Mutating a nanobody against GrpE

The target is the nucleotide exchange factor GrpE from Micrococcales, possibly just one domain of it: MAARSPPSPPSLEDTLGRLGWSSYGAVGDEFDPQIHEALTSQASTEVTVPTVRLVAQPGHRVGDRVVRPARVIVAQPE

The starting nanobody, numbered sequentially along the chain, is: QVQLQESGGGLVQAGGSLRLSCAASGSFSAMLYAGWYRQAPGKQRELVAHSIIGQKPEYADSVKGRFTISRDNAKNTVYLQMNSLKPEDTAVYYCNAILRLRDDDVDKYWGQGTQVTVSS

The predicted pose of the binder on its target:
């Protein structure tokens, strides 16, 4: 087999990942006010704890440091 | 530059019907949430009905079976059909929306309100 080409320069996403940067926030996550911002809420009989129903904007963190919270709509237990 | 404008309020006798409209204008790509709230004199603003994109609407107990929220995405308009109106429904009705803007930022907007008066 021919030798592999040299690796491409790291992308911005690769560089940010190596620095510990990541996105977070998914439908179904338990709501956590330290990392989520609730834009509004909706009552639900389908959940037993406050739960992310819609992710309006993902959150960003570097390591454990929240750069911006995930902005979400929350299902609140009835 | 986003604006929400309510219309369709007015004076109606008890038992009557009104349809409120909330037209969203400006540069946005999606309406993630739309809600109708109301405030009577001397009372706190309260939720009437709301709709999260892709979810069934939710209603305050006091209006279930009488009011229906709906959307026309082509017109960027949210409606509140109000049937079997009672004097207790008298209030200023406000539209609230959470919009995804063209730059993918998200923000929450309120309209200026439309008066609904139900006489007995």
């Amino acid at each position: 087999m021919a030798a592999r080409s040299p690796p491409s320069p790291p992308s911005l996403e690769d560089t940010l990942g190596r620095l510990g940067w990541s996105s977070y926030g998914a439908v179904g996550d338990e709501f956590d006010p330290q990392i989520h911002e609730a834009l509004t809420s909706q009552a639900s009989t389908e959940v037993t704890v406050p739960t992310v129903r819609l992710v309006a904007q993902p959150g960003h963190r570097v390591g454990d440091r929240v750069v911006r919270p995930a902005r979400v709509i929350v299902a609140q237990p009835e | 530059q986003v604006q929400l404008q309510e219309s369709g309020g007015g004076l109606v006798q008890a038992g009557g019907s009104l349809r409120l409209s909330c037209a969203a204008s400006g540069s946005f790509s999606a309406m993630l949430y739309a809600g109708w709230y109301r405030q009577a004199p001397g009372k706190q603003r309260e939720l009437v009905a709301h709709s999260i994109i892709g979810q069934k609407p939710e209603y305050a107990d006091s209006v279930k079976g009488r009011f229906t929220i709906s959307r026309d995405n082509a017109k960027n308009t949210v409606y509140l059909q109000m049937n079997s109106l009672k004097p207790e429904d008298t209030a200023v009705y406000y539209c609230n929306a959470i919009l995804r803007l063209r730059d993918d930022d998200v923000d929450k907007y309120w309209g200026q309100g439309t008066q609904v008066t139900v006489s007995s």

All structures and binding outcomes here are computed, and none has been measured.

The first variant combines E58N and R100F. The binder's E58 packs against target Q42 and A43 and hydrogen-bonds to the A43 backbone, while its R100 hydrogen-bonds to the target's A56 backbone. As a result of the pair, much of the predicted affinity is lost. No reliable pose emerges, and either mutation could be responsible.

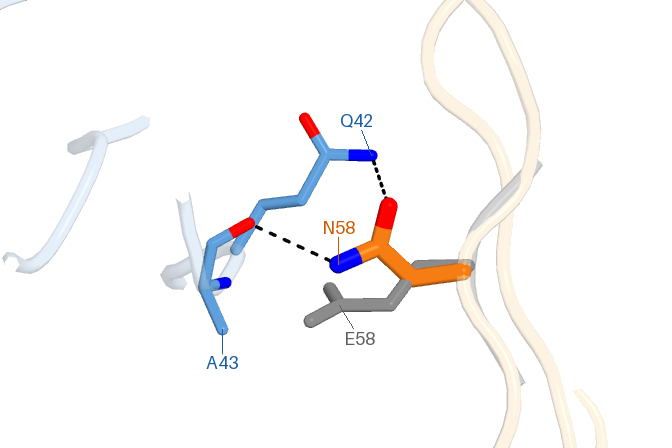
E58N near target Q42 and A43, with the old side chain gray, the new one orange and target residues blue. The close-ups each come from a single predicted structure, whose polar contacts are dashed; the text counts only contacts that most of the models share.

Next come M31I in CDR1 and D107G in CDR3, where neither original residue keeps steady contact with GrpE. Given these two, predicted binding rises. The replacements make no steady contact either, so the benefit is presumably indirect, perhaps through loop shape, and can't be assigned to one of them. Both are carried forward.

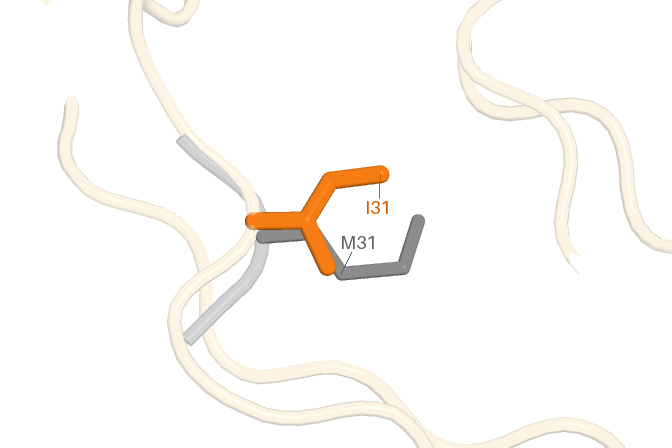
M31I, with no target residue close enough to draw.

L32V and I98W change two hydrophobic contacts. The binder's L32 rests on target L54 and A56, and its I98 on target L39, T40 and I73. This variant's predicted affinity decreases sharply, with no dependable pose. Valine may fall short or tryptophan may crowd the site, but the pair doesn't tell us which.

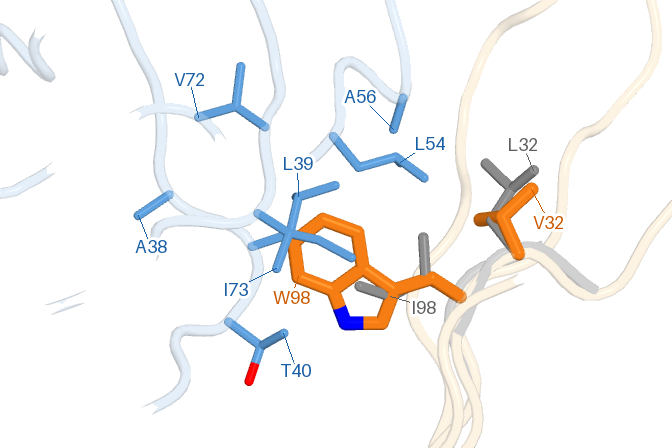
L32V and I98W laid onto the earlier design's pose, with target residues including L39, T40, L54, A56 and I73.

L32G removes the side chain that covers target L54 and A56. If it goes ahead, the best design so far is predicted to remain much the better binder. The variant finds no convincing placement. Glycine gives up hydrophobic packing and loosens the backbone, and both probably hurt.

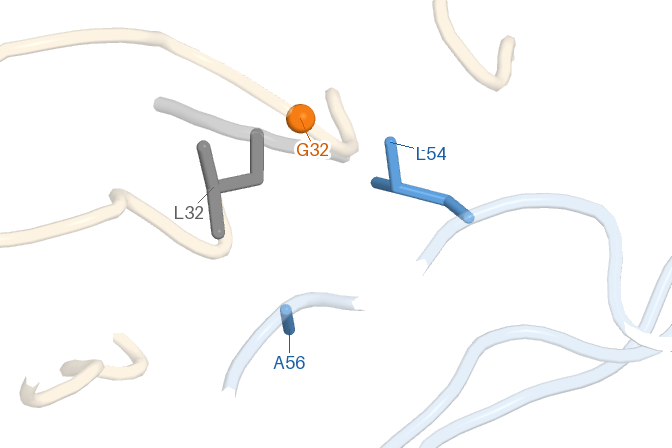
L32G beside target L54 and A56.

I98E replaces the isoleucine lying against target L39, T40 and I73. As a result, modelled affinity falls steeply and the pose becomes uncertain. A carboxylate is costly to pull out of water, and this largely nonpolar patch likely offers little compensation.

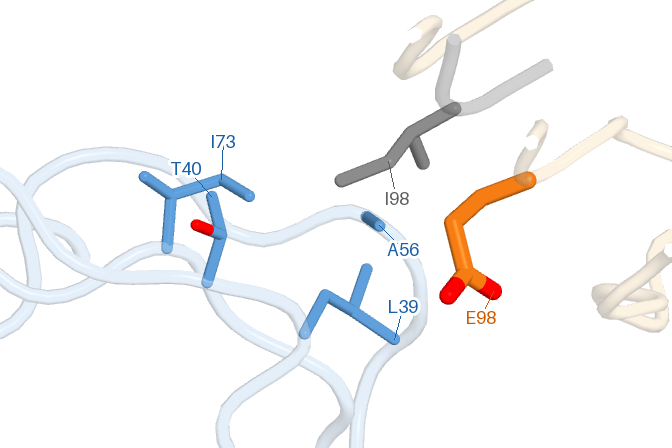
I98E with target L39, T40, A56 and I73.

Now R100F is tried alone. In the best design so far, the binder's R100 only grazes target V55 and A56. Predicted binding, given R100F, drops a long way, leaving no trustworthy pose. Such light contact doesn't explain the loss, but this mutation could account for the first variant's result without E58N.

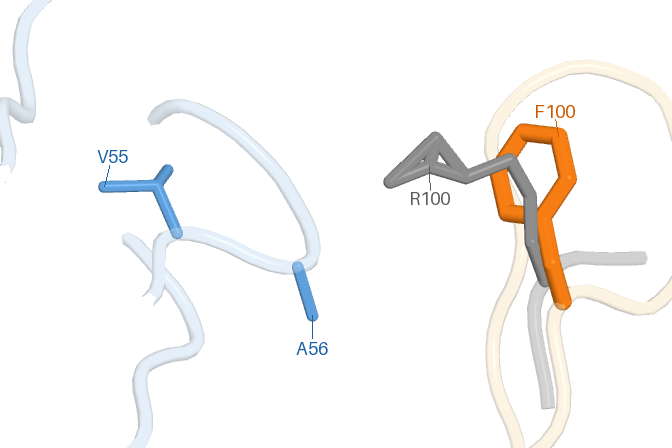
R100F near target V55 and A56.

R100M comes paired with V106P. Besides R100's light contact, this affects the binder's V106, which packs on target A56, Q57 and R71 and forms a backbone hydrogen bond to R71. The variant's computed affinity decreases greatly, and no clear pose is found. Proline lacks a backbone NH and could disrupt that bond, though losing the arginine may matter too.

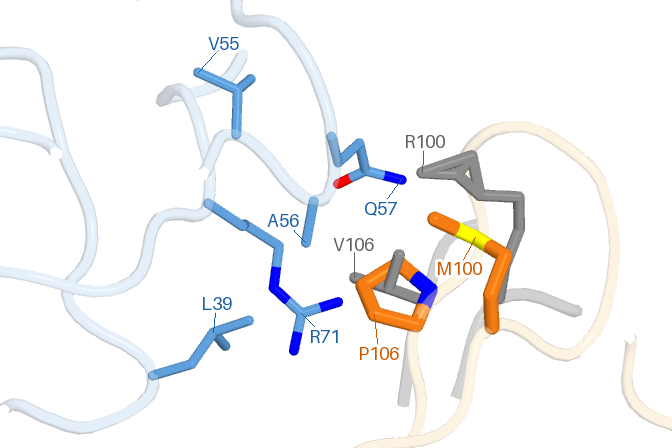
R100M and V106P with target L39, V55, A56, Q57 and R71.

I52Y and E58Q both fall in CDR2. The binder's I52 touches target Q42, L54 and I73, and its E58 packs against and hydrogen-bonds to Q42. With these mutations, the best design so far is expected to stay well ahead as a binder. The variant has no reliable pose. Tyrosine's bulk and the lost negative charge are both plausible causes.

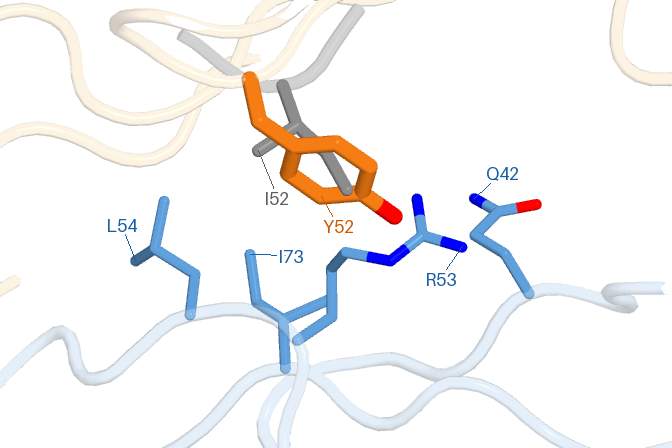
I52Y among target Q42, R53, L54 and I73.

F28I alters a CDR1 residue with no lasting target contact. As a result of F28I, predicted affinity is gained. Isoleucine makes no lasting contact either, and the hydrogen bond from binder D105 to target Q57 disappears, so the contacts don't explain the gain. F28I joins M31I and D107G.

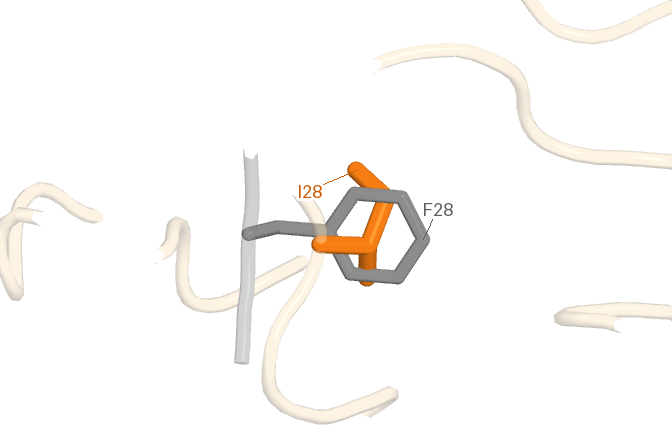
F28I, with no target residue within drawing range.

The next variant has V106W and K108S. The binder's V106 sits on target A56 and Q57 with its backbone bonded to R71, and its K108 hydrogen-bonds to the target's L39 backbone. Given both mutations, modelled binding drops heavily and no pose is well supported. Tryptophan may be too large, and serine is probably too short to replace lysine's bond.

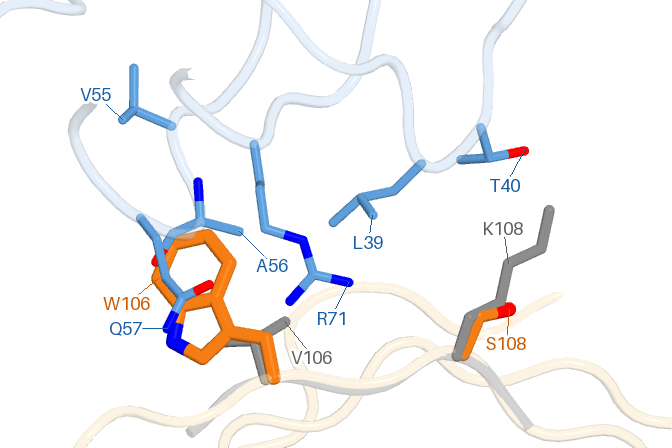
V106W and K108S laid onto the earlier design's pose, with target L39, T40, V55, A56, Q57 and R71.

V106S puts a small polar residue where valine packs on target A56 and Q57. This variant's predicted affinity decreases. Serine keeps the backbone bond to R71, still touches A56 and adds a hydrogen bond to the A56 backbone, but no longer packs on Q57. Elsewhere, binder D105 regains its bond to target Q57, while binder I52 loses contact with target L54. The extra hydrogen bonds apparently don't repay the lost packing.

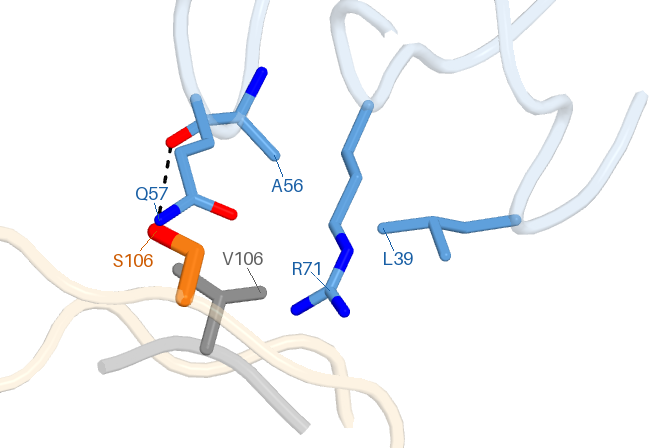
V106S with target L39, A56, Q57 and R71.

I98L and K108R are both conservative swaps, affecting the binder's packing on target L39, T40 and I73 and its bond to the L39 backbone. If they go ahead, the best design so far is predicted to be the better binder by far. No dependable pose appears. Shape may matter even when hydrophobicity and charge are preserved, although the two effects can't be separated here.

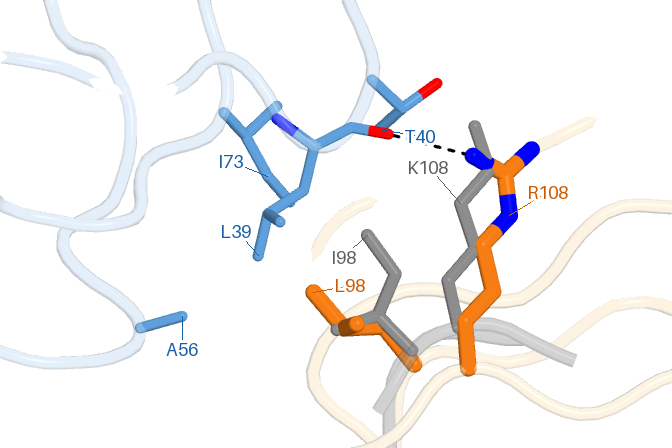
I98L and K108R with target L39, T40, A56 and I73.

I98H places an imidazole where isoleucine meets target L39, T40 and I73. As a result, a great deal of predicted affinity is lost, along with any clear pose. As with glutamate, a polar group seems poorly suited to this patch, and a flat ring would fill it differently.

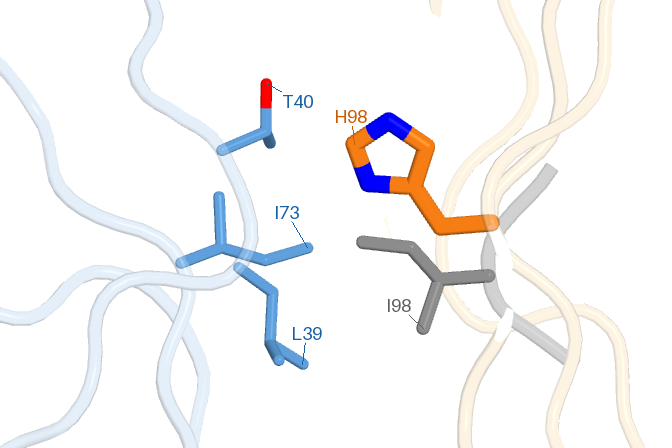
I98H beside target L39, T40 and I73.

V106W now appears alone, replacing the valine on target A56 and Q57. Computed binding, given V106W, drops sharply, with no convincing pose. So it does heavy damage even without K108S, probably because the indole can't fit while the backbone stays close to target R71.

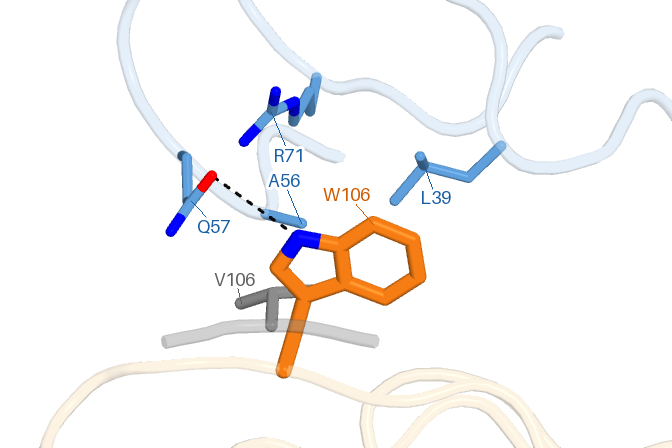
V106W with target L39, A56, Q57 and R71.

Y33F removes the hydroxyl from a CDR1 ring that packs on target T40 and I73. The Y33F variant's predicted affinity increases. Phenylalanine keeps both contacts and adds one with target Q42. The hydroxyl had no hydrogen bond to the target, so removing it may spare a desolvation cost and let the ring settle closer. Y33F is carried forward.

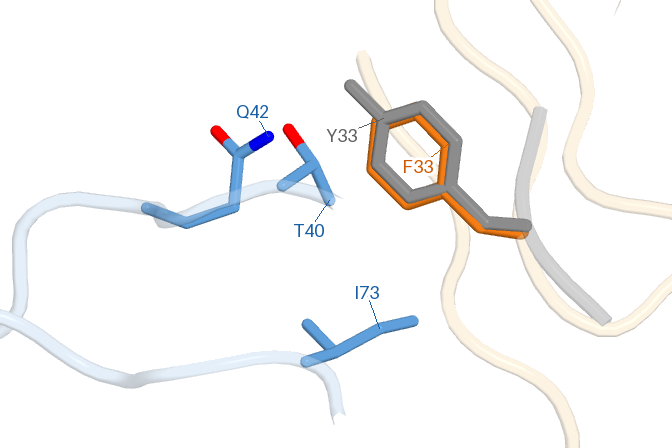
Y33F with target T40, Q42 and I73.

V106N substitutes an amide for the valine that packs on target A56 and Q57 and bonds to R71 through its backbone. If V106N goes ahead, the best design so far is expected to remain the better binder. Asparagine hydrogen-bonds to R71, but the packing is gone. As with serine, polar bonding seems a poor trade for valine's compact nonpolar fit.

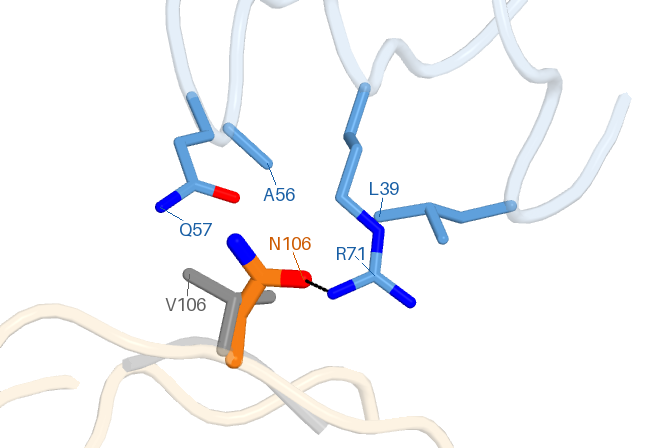
V106N with target L39, A56, Q57 and R71.

K108R on its own changes the lysine bonded to the target's L39 backbone. As a result of K108R, modelled affinity is greatly reduced. Arginine bonds to the backbone of target V55 instead, while binder L32 stops packing on target L54 and binder Q55 stops packing on target R53. This suggests that the binder shifts out of place. It also means the earlier double mutant says little about I98L.

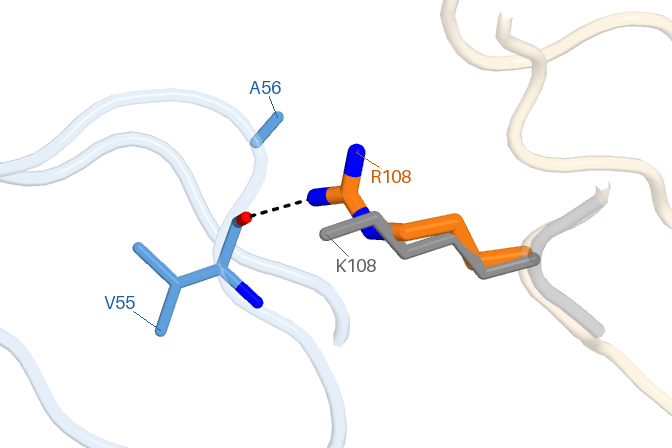
K108R near target V55 and A56, with the old binder laid onto the new pose.

The best design overall carries F28I, M31I, Y33F and D107G. It is predicted to bind far better than the starting nanobody, with moderate confidence in the interface.

Its sequence is: QVQLQESGGGLVQAGGSLRLSCAASGSISAILFAGWYRQAPGKQRELVAHSIIGQKPEYADSVKGRFTISRDNAKNTVYLQMNSLKPEDTAVYYCNAILRLRDDDVGKYWGQGTQVTVSS

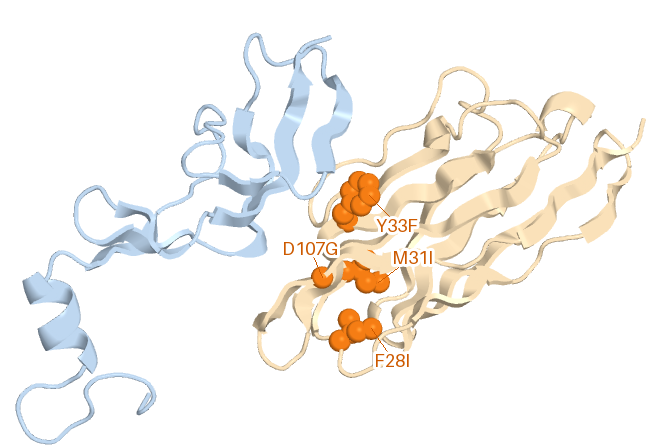
The final complex, with the target pale blue, the binder pale orange and side chains that differ from the start as orange spheres.

For this target, the predictions favor closely fitting nonpolar side chains on a surface made mostly of strands. On the binder, that means L32 against target L54 and A56, F33 against T40, Q42 and I73, I98 against L39, T40 and I73, and V106 against A56 and Q57. Binder I52 and I53 also cover target L54, and binder H50 touches target Q42.

The favored polar contacts often involve backbone atoms: binder K108 to the target's L39 backbone, binder R100 to the A56 backbone, and the binder's V106 and D104 backbones to target R71 and Q57. Target R53 takes hydrogen bonds from binder Q55 and a salt bridge from binder E58, though neither position was tested alone.

The predictions argue against glycine at binder position 32, polar residues at 98, tryptophan or polar residues at 106, phenylalanine at 100 and even arginine at 108. They favor keeping the central contacts, trimming the unpaired hydroxyl at 33, and exploring loop positions that make no steady contact with GrpE.